Researcher: One lysine sits at the heart of this site, and a binder has to satisfy both its positive charge and its long carbon chain. It belongs to an S-layer homology domain-containing protein from an uncultured Oscillibacter species, and the sequence here may be only one domain of it. The binder is an antibody Fv. Binding verdicts here come from judging interfaces in predicted structures, so poses and outcomes alike are computed, not measured.

Target: MNTGCTRAMTVEYLWKAAESPAPAGKASFTDAPADADYARAVAWAVEQKITSGTGDGKFSPAATCTHGKSLPSCVVL

Starting design: VH: EVQLVESGGGLVQPGGSLRLSCAASGLTVSSFEMRWVRQAPGKGLEWVSLISDSGKTSYADSVKGRFIISRHNSKNILYLQMNSLRAEDTAVYFCARAVYIEDPPVWGQGTAVTVSA VL: DIQLTQSPSFLSASVGDRVTITCRASQGISSIIAWYQQKPGRAPKLLIYATIMLQSGVPSRFSGSGSGTVFTLTISSLQPEDFATYYCQQEGPNSLTFGQGTKLEIK

Folding the sequences together gives this model.
């Protein structure tokens, strides 16, 4: 199966690999709620310039991330 | 196709000025953090300046007060105004976009600046 | 200011060798590292970003690891085309930092 990670999963994996640093603030994407399990990882990723979002104020957490294919946890999905 | 193409380099005397341009195609410069990085002959990479997507600028200490990064959003061009040039500023100057998971990395091929009496 | 120190600065190795290049940051909080390959006369080419993410089109013999203050780039089986200078790079909130570079020569 060639299913890649979602964008949320990719960012969470990277965040955990970095030992889950606390973000300084919150991300303001309209489609990524502040209470989502991935919200802190997304905020951190914006601060680290890992993501700029998908345009129009959106992060698209459920979309497939093409770069996530190289992550070990995504291969198991 | 996404490209960054630098221009404006050349030979200039110490104390002189030069403006570098970085023309972008396939990306909107105002949507991303954009950067200038330089490399002196035979030396390593050295960050020079950045401009964030919100328009905030930052500079390496070695160029602060002499260089000004800016952009022209409708022309989709990034600029580096270099004033009070010194021999130490001799380098190839690259423009680049910050690396994001959404987009391929983008570097220009560079433009050469020689500061020589 | 964050400083990045690469070791070794110069490395000579044979085709097929496993090569490891280390990048040490002066401060460790929330650091992620990119790794670049640069051949003479060319712009740097991204190999690894976000410490561990292999860039599309980069051979799988390249890998990145590390956290905190110590990060590594590994080439599992060195090929002749891997002769280049390698740089690590870290993102600051308002700055970038490059390591001083590691020149890799193939015996």
């Amino acid at each position: 199966m060639n299913t890649g990670c979602t964008r949320a999963m990719t960012v969470e994996y990277l965040w955990k690999a970095a030992e889950s640093p606390a973000p300084a603030g919150k991300a303001s994407f309209t489609d990524a709620p502040a209470d989502a399990d991935y919200a802190r990882a997304v905020a951190w990723a914006v601060e680290q310039k890992i993501t700029s979002g998908t345009g129009d104020g959106k992060f698209s957490p459920a979309a497939t991330c093409t770069h996530g294919k190289s992550l070990p946890s995504c291969v198991v999905l | 196709e996404v490209q960054l193409v630098e221009s404006g380099g050349g030979l200039v005397q110490p104390g002189g000025s030069l403006r570098l341009s970085c023309a972008a195609s396939g990306l909107t410069v105002s949507s991303f953090e954009m950067r200038w990085v330089r490399q002196a002959p035979g030396k390593g990479l050295e960050w020079v300046s950045l401009i964030s997507d919100s328009g905030k600028t930052s500079y390496a200490d070695s160029v602060k007060g002499r260089f000004i990064i800016s952009r022209h959003n409708s022309k989709n061009i990034l600029y580096l105004q270099m004033n009070s040039l010194r021999a130490e500023d001799t380098a190839v100057y690259f423009c680049a976009r910050a690396v994001y998971i959404e987009d391929p990395p983008v570097w220009g091929q560079g433009t050469a600046v020689t500061v020589s009496a | 200011d964050i400083q990045l120190t690469q070791s070794p600065s110069f490395l000579s190795a044979s085709v097929g060798d496993r090569v490891t290049i280390t990048c040490r940051a002066s401060q460790g909080i929330s650091s992620i590292i990119a790794w670049y390959q640069q051949k003479p006369g060319r712009a740097p080419k991204l190999l690894i970003y976000a410490t561990i993410m292999l860039q599309s089109g980069v051979p799988s013999r390249f890998s990145g690891s590390g956290s905190g203050t110590v990060f590594t780039l590994t080439i599992s089986s060195l090929q002749p085309e891997d002769f280049a200078t390698y740089y690590c790079q870290q993102e600051g909130p308002n700055s970038l930092t490059f390591g001083q570079g590691t020149k890799l020569e193939i015996k």

Modeller: The lysine is target K49, and numbering runs sequentially along each chain. In the starting model, VH E33 and VL E91 form salt bridges with K49. In CDR-H3, VH Y100 packs against K49, T51 and S52, and VH E102 pairs with target R7. VL I52 and M53 in CDR-L2 cover a greasier patch around L14. This design is the first baseline.

Researcher: Start with the acids. VH E102→V in CDR-H3 is combined with VL E91→L in CDR-L3. Real talk, are these edits bad news for binding?

Modeller: Yes, predicted binding suffers badly, and the baseline stays. E102 holds a salt bridge with target R7 and hydrogen bonds around T51 to G53, while E91 pairs with K49. The variant can't be placed reliably on the target, so its new contacts can't be read. A likely reason is that valine and leucine cannot replace the lost charge pairing, though the two edits aren't separated.

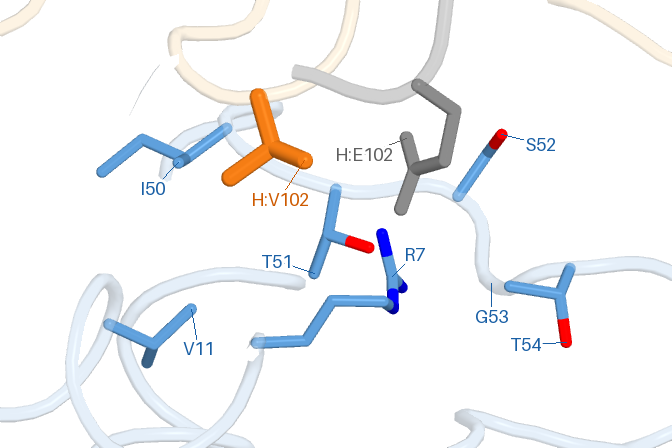
The VH E102→V edit laid onto the earlier design's pose near target R7, T51, S52 and G53, with the old side chain gray, the new one orange and the target's residues blue. The close-ups each come from a single predicted structure, whose polar contacts are dashed; the discussion ignores those that don't recur across predictions.

Researcher: Next come four edits: V99→G and I101→L in CDR-H3 of VH, with I32→V in CDR-L1 and I52→D in CDR-L2 of VL. Do they hurt the binder's binding?

Modeller: Yes, the model expects much weaker binding, so the baseline is unchanged. L101 keeps its backbone hydrogen bond to target I50 and leans on T10, and G99 grazes K49 much as V99 does. On VL, V32 loses the packing that I32 has on W44, Q48 and I50. D52 swaps packing on Y13 and L14 for a hydrogen bond to Y13. Putting a charge beside L14 is a plausible cost, but four edits share the result.

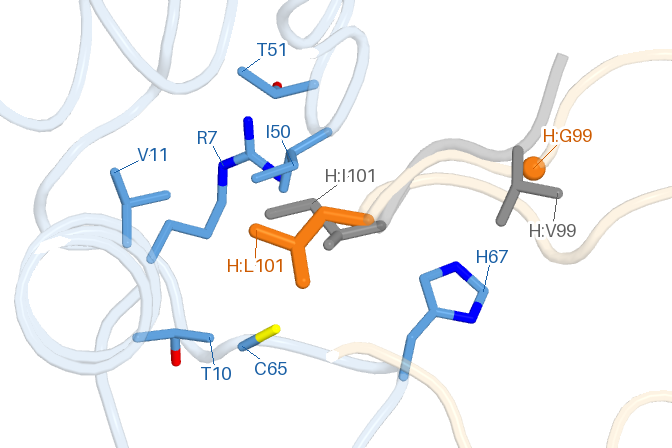
The VH I101→L and V99→G edits, with target T10, I50, T51 and C65 among the residues shown.

Researcher: Now VH I101→L returns, this time with VL I32→T. Is the pair likely to be harmful to binding?

Modeller: No, it is likely beneficial: predicted binding plainly improves, and both edits carry forward into a new baseline. L101 keeps the backbone hydrogen bond to I50 and packs on T10, I50 and C65, giving up T51. T32 keeps W44 but drops Q48 and I50. Nearby, VL Y49 gains packing on I50 and a hydrogen bond to its backbone. Leucine probably works because it stays hydrophobic while touching a different set of neighbors. The pair can't be split, but I101→L at least looks tolerable.

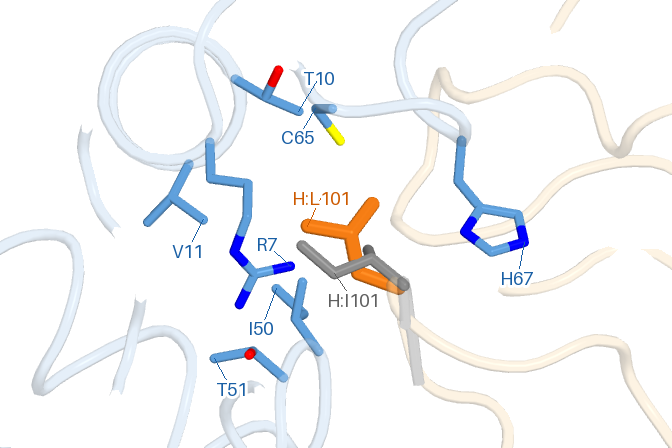
The VH I101→L edit near target T10, I50 and C65.

Researcher: Staying on VL, I52→L in CDR-L2 comes with E91→N in CDR-L3. Could you describe how that variant fares against the baseline?

Modeller: About equally, by prediction, so neither edit is kept. L52 still packs on Y13 and L14, losing only L71. N91 gives up the salt bridge with K49, but its side chain hydrogen-bonds to the backbone of Q48. VL Y49 also loses its backbone hydrogen bonds. One greasy side chain replacing another fits the flat result, and asparagine's polarity may partly make up for the missing charge.

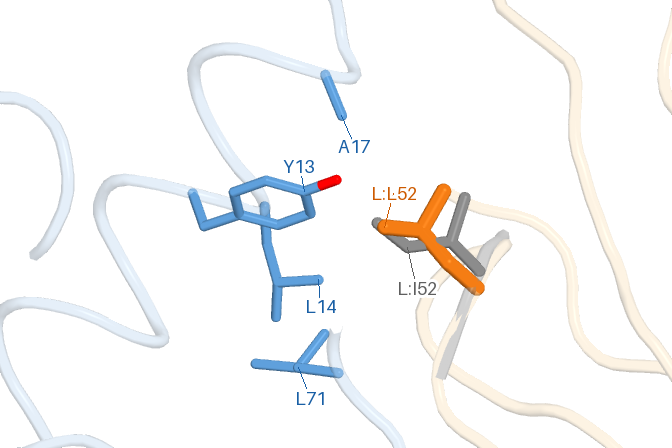
The VL I52→L edit beside target Y13, L14 and L71.

Researcher: Back to CDR-H3, with VH A98→L and V99→G side by side. Does this variant outperform the baseline at binding?

Modeller: Yes, it is predicted to outperform it plainly, and both edits carry forward. A98 has no steady contact, whereas L98 packs on K49. G99 still only grazes that lysine. Y100 adds I50 to its contacts, and the VL P93 backbone gains a hydrogen bond to K49. Against that, E33 stops packing on K49 and VL Y49 loses its backbone hydrogen bonds. The larger leucine can probably lie along the lysine's carbon chain, though V99→G may contribute too.

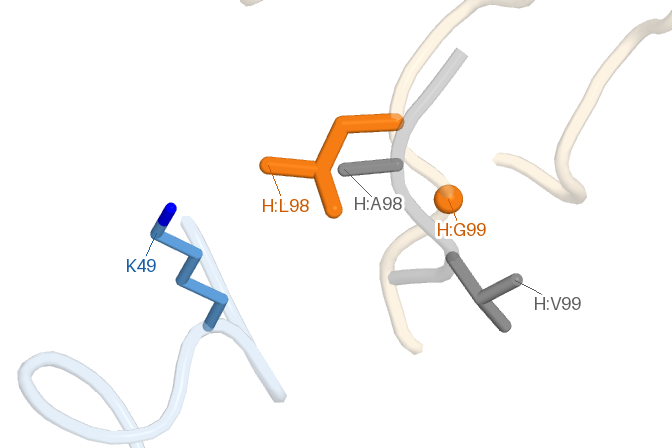
The VH A98→L and V99→G edits beside target K49.

Researcher: Four VL edits follow: T32→V and I33→V in CDR-L1, I52→T in CDR-L2 and G92→Y in CDR-L3. Is the variant predicted to strengthen or weaken binding to the target?

Modeller: To weaken it, by a wide margin, so the baseline holds. The whole pose shifts. V32 loses W44, and T52 keeps only a graze on L71 where I52 packs on Y13, L14 and L71. Y92 gains packing on A18, P21, W44 and Q48 but loses the backbone hydrogen bond to K49, and VH E33's salt bridge with K49 goes as well. The bulky tyrosine may be what pushes the binder out of place, but the group doesn't isolate it.

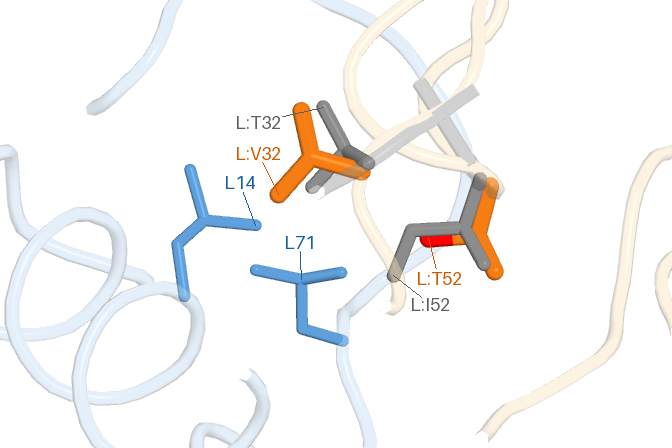
The VL I52→T and T32→V edits near target L14 and L71, with the old binder laid onto the new pose.

Researcher: What about CDR-L3 alone, with VL E91→N and P93→K? Real talk, is that bad news for binding?

Modeller: It's neutral news: predicted binding barely moves, and the baseline stays. In the current model E91 packs on K49 without a salt bridge, and N91 packs there too. K93 keeps the backbone hydrogen bond to K49 that P93 makes. Since that bond comes from the backbone, changing the side chain needn't break it.

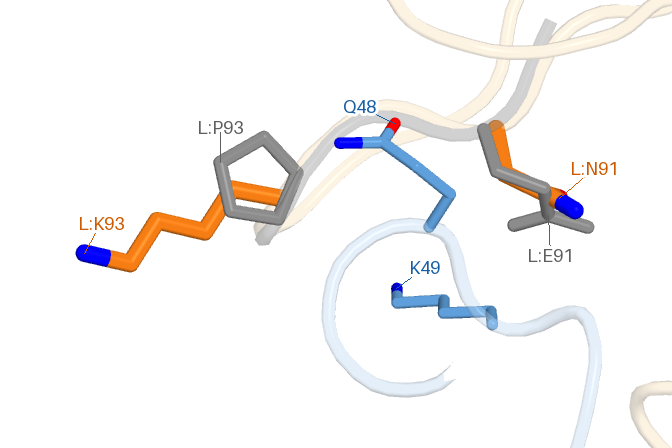
The VL E91→N and P93→K edits near target Q48 and K49.

Researcher: Suppose VH L98 goes back to alanine, L98→A, while VL E91 becomes glutamine, E91→Q. Does this hurt the binder's binding?

Modeller: Yes, predicted binding gets plainly worse, and the baseline remains. A98 loses the packing on K49, while Q91 keeps its own. The VL G92 backbone hydrogen bond to K49 also disappears. The shorter alanine is the likelier culprit because its contact is the one that vanishes, but the pairing leaves some doubt.

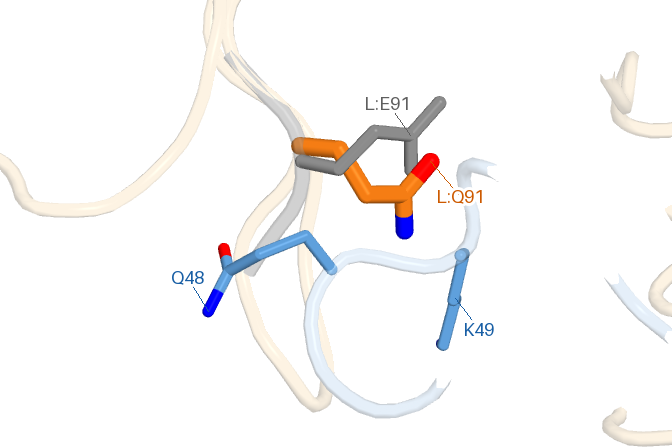
The VL E91→Q edit near target Q48 and K49.

Researcher: Two more VL edits: S30→V in CDR-L1 and A50→W in CDR-L2. Are they likely to be harmful to binding?

Modeller: Likely harmful, and strongly so in the predictions, so neither is kept. S30 packs on P21 and its backbone hydrogen-bonds to W44; V30 has no steady contact. W50 keeps L14 and adds I50 and H67, yet Y100 and E102 on VH both lose contacts with S52. The extra packing evidently doesn't compensate, perhaps because so large a side chain disturbs its surroundings.

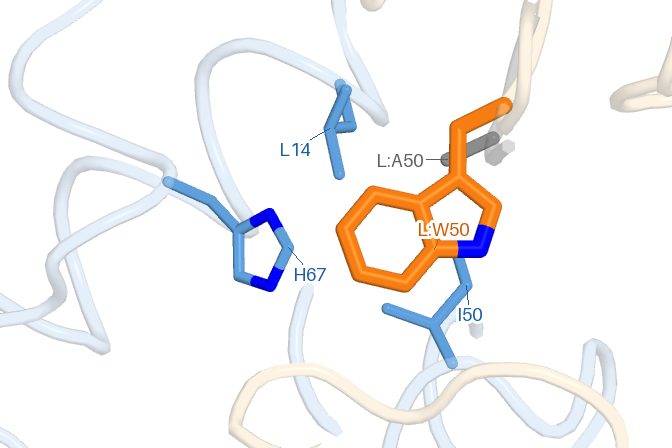
The VL A50→W edit near target L14, I50 and H67.

Researcher: A wider set now: S31→D in CDR-H1 and L98→A in CDR-H3 on VH, with S31→N in CDR-L1 and I52→A in CDR-L2 on VL. How does this variant fare against the baseline?

Modeller: Far worse, by prediction, and the baseline stands. No trustworthy pose emerges, so the new contacts are unknown. The old ones at stake are L98 on K49, VL S31 on Q48, and I52 on Y13, L14 and L71. VH S31 has none. Shrinking two hydrophobic side chains probably costs packing, but the contributions can't be separated.

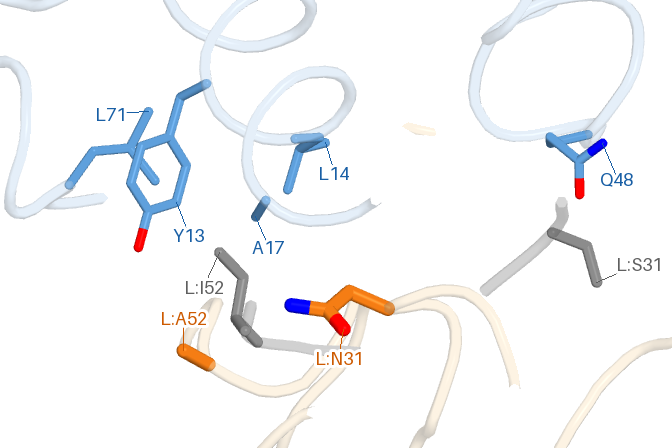
The VL I52→A and S31→N edits, with target Y13, L14, Q48 and L71 among the residues shown.

Researcher: Four VL edits again: I29→S in CDR-L1, M53→L in CDR-L2, and E91→N and L96→A in CDR-L3. Does the variant outperform the baseline?

Modeller: Yes, it is predicted to do plainly better, and all four edits carry forward. The direct contacts hardly change: L53 still packs on L14, H67 and L71, and N91 still packs on K49. Positions 29 and 96 have no steady contact before or after. Elsewhere, A50 gains packing on I50 and the L54 backbone gains a hydrogen bond to S70, while S31 loses Q48. Those gains may help, but the contacts don't show which edit brings them.

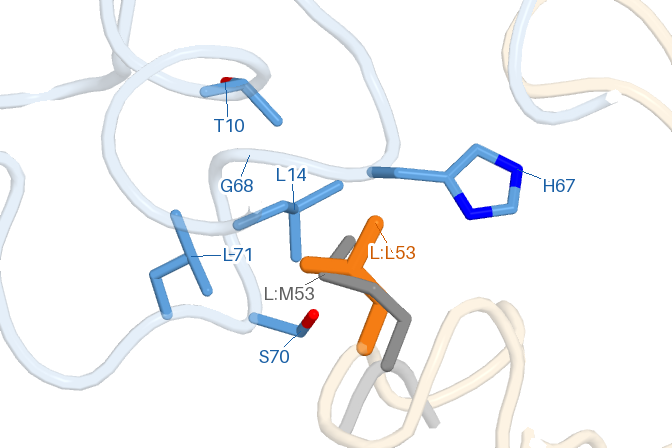
The VL M53→L edit near target L14, H67, S70 and L71.

Researcher: VH R35 in CDR-H1 sits close to K49 with the same charge. If R35→S is paired with VL N91→D, is binding predicted to strengthen or weaken?

Modeller: To weaken, and greatly, so the baseline is kept. S35 removes the like charge but makes no steady contact. D91 still packs on K49, and VH E33 adds packing there, while L98 loses its own. Easing the repulsion ought to help on charge alone, so the contacts don't really explain the size of this predicted drop.

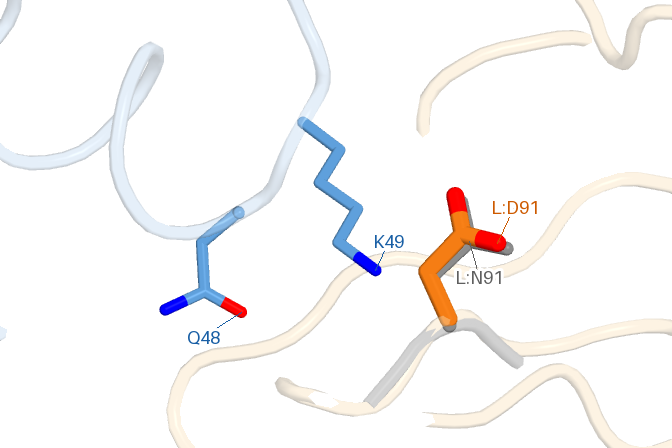
The VL N91→D edit near target Q48 and K49.

Researcher: Then VH E33→F in CDR-H1 with VL A50→V in CDR-L2. Real talk, bad news for binding?

Modeller: Yes, predicted binding suffers heavily, and the baseline doesn't change. F33 packs on K49 but gives up E33's salt bridge. V50 keeps A50's contacts with L14 and I50. E102 also loses its hydrogen bond to the backbone of G53. Losing a negative charge beside a lysine is the likeliest reason, though the valine isn't cleared.

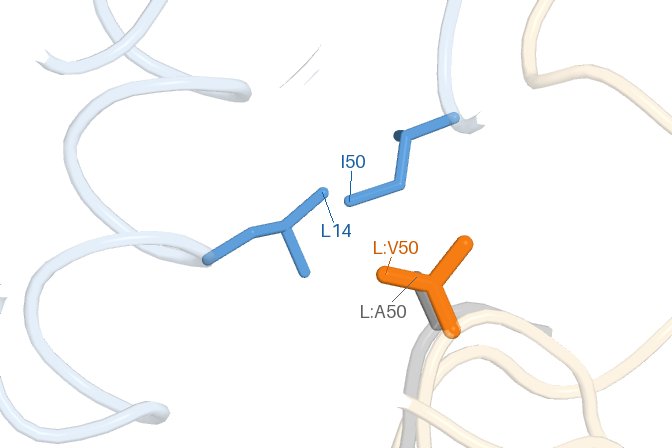
The VL A50→V edit beside target L14 and I50.

Researcher: Two tyrosines change next: VH Y100→E in CDR-H3 and VL Y49→M in the framework. Does that hurt the binder's binding?

Modeller: No, predicted binding is essentially unchanged, and the baseline stays. E100 gives up K49 and I50 but keeps T51 and S52, adding hydrogen bonds to S52. M49 keeps its packing on I50 and loses the hydrogen bonds. Meanwhile E102 leaves R7 for C65, T66 and H67. New polar contacts may be offsetting the lost ones.

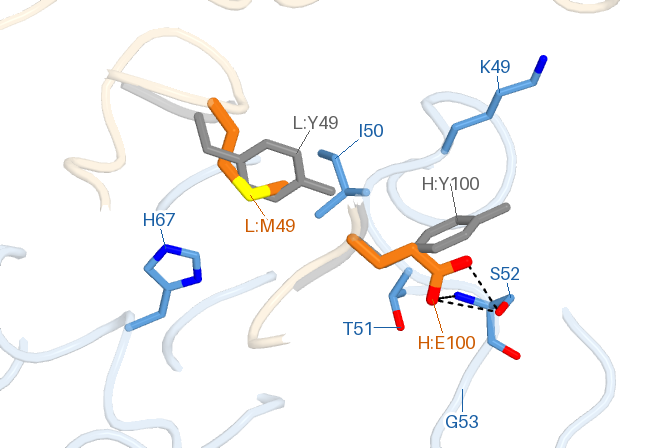
The VH Y100→E and VL Y49→M edits, with target K49, I50, T51, S52 and H67 among the residues shown.

Researcher: In the same loop, VH Y100→H sits beside L101→Y. Is this pair likely to be harmful to binding?

Modeller: Likely harmful, with a large predicted loss, so the baseline holds. H100 keeps T51 and S52 but drops K49 and I50. Y101 retains L101's contacts and adds I50 packing and a backbone hydrogen bond to H67. However, E102 loses its contacts with T51 and S52. The smaller histidine probably covers less of the lysine, but either edit could be upsetting E102.

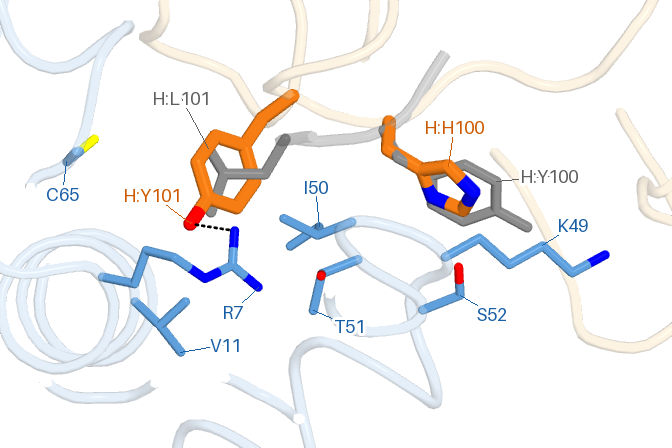
The VH L101→Y and Y100→H edits, with target K49, I50, T51, S52 and C65 among the residues shown.

Researcher: And VH G99→Y in CDR-H3 with VL S30→L in CDR-L1: how does that variant fare against the baseline?

Modeller: Far worse, by prediction, so neither edit is adopted. Y99 only grazes K49, as G99 does. L30 loses everything S30 has: packing on P21, a backbone hydrogen bond to W44 and a side-chain one to Q48. N91 and P93 also lose their contacts with K49. A greasy side chain can't replace serine's polar contact, which may be part of the cause.

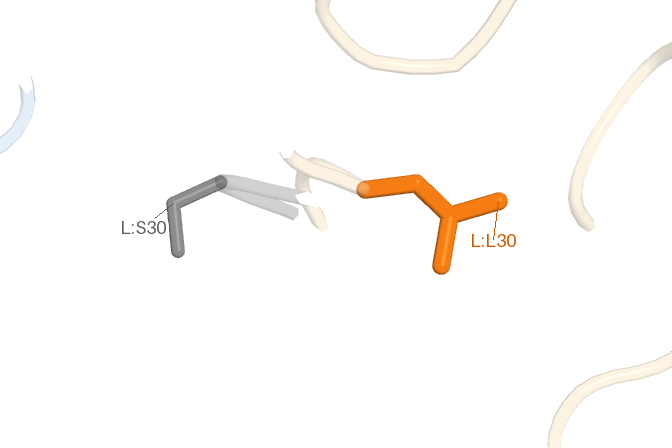
The VL S30→L edit with the old binder laid onto the new pose, where no target residue is close enough to be drawn.

Researcher: So which design is the overall best, and what does it carry?

Modeller: It's the baseline set by the I29→S, M53→L, E91→N and L96→A variant, which also carries A98→L, V99→G and I101→L on VH and I32→T on VL. It is predicted to bind far better than the starting design, though whether it really binds is unknown.

Final design: VH: EVQLVESGGGLVQPGGSLRLSCAASGLTVSSFEMRWVRQAPGKGLEWVSLISDSGKTSYADSVKGRFIISRHNSKNILYLQMNSLRAEDTAVYFCARLGYLEDPPVWGQGTAVTVSA VL: DIQLTQSPSFLSASVGDRVTITCRASQGSSSTIAWYQQKPGRAPKLLIYATILLQSGVPSRFSGSGSGTVFTLTISSLQPEDFATYYCQQNGPNSATFGQGTKLEIK

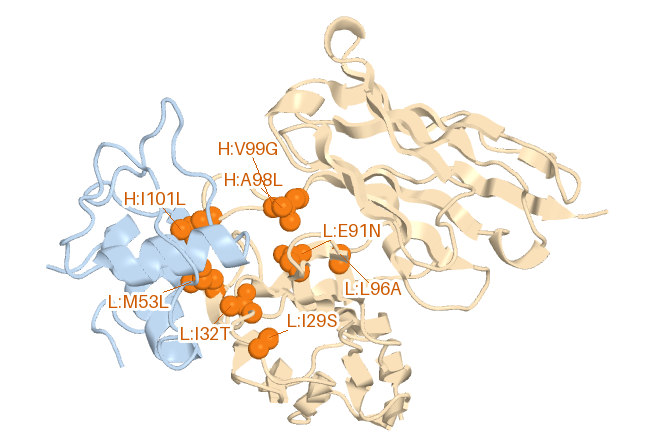
The whole final complex, with the target pale blue, the binder pale orange and the side chains that differ from the start shown as orange spheres.

Researcher: What does this target want from a binder?

Modeller: The predictions favor treating K49 as both a charge and a surface. Keep an acid at VH 33 to pair with it and a leucine at VH 98 to pack on it; both variants that return 98 to alanine lose ground, though each has other edits. At VH 102, glutamate suits R7 and the neighboring loop.

VH 101 favors leucine, with its backbone bonded to I50. Tyrosine at VH 100 covers K49 through S52; glutamate is tolerated in one pairing, while histidine appears only in a losing one.

On VL, position 52 wants isoleucine or leucine against Y13 and L14. Aspartate, threonine and alanine there all appear in heavily losing groups. Leucine at 53 suits the same patch. Keep 50 small and 30 a serine, since larger side chains at 50 and greasy ones at 30 occur only in losing pairs. Asparagine works at 91, so an acid isn't essential there. Glycine at 92 is the safer choice, and so is arginine at VH 35, for reasons the contacts leave open.

Above all, avoid trading charge pairing or snug packing for sheer bulk. Most of these edits are tested in company, so each lesson is a lean, not a proof.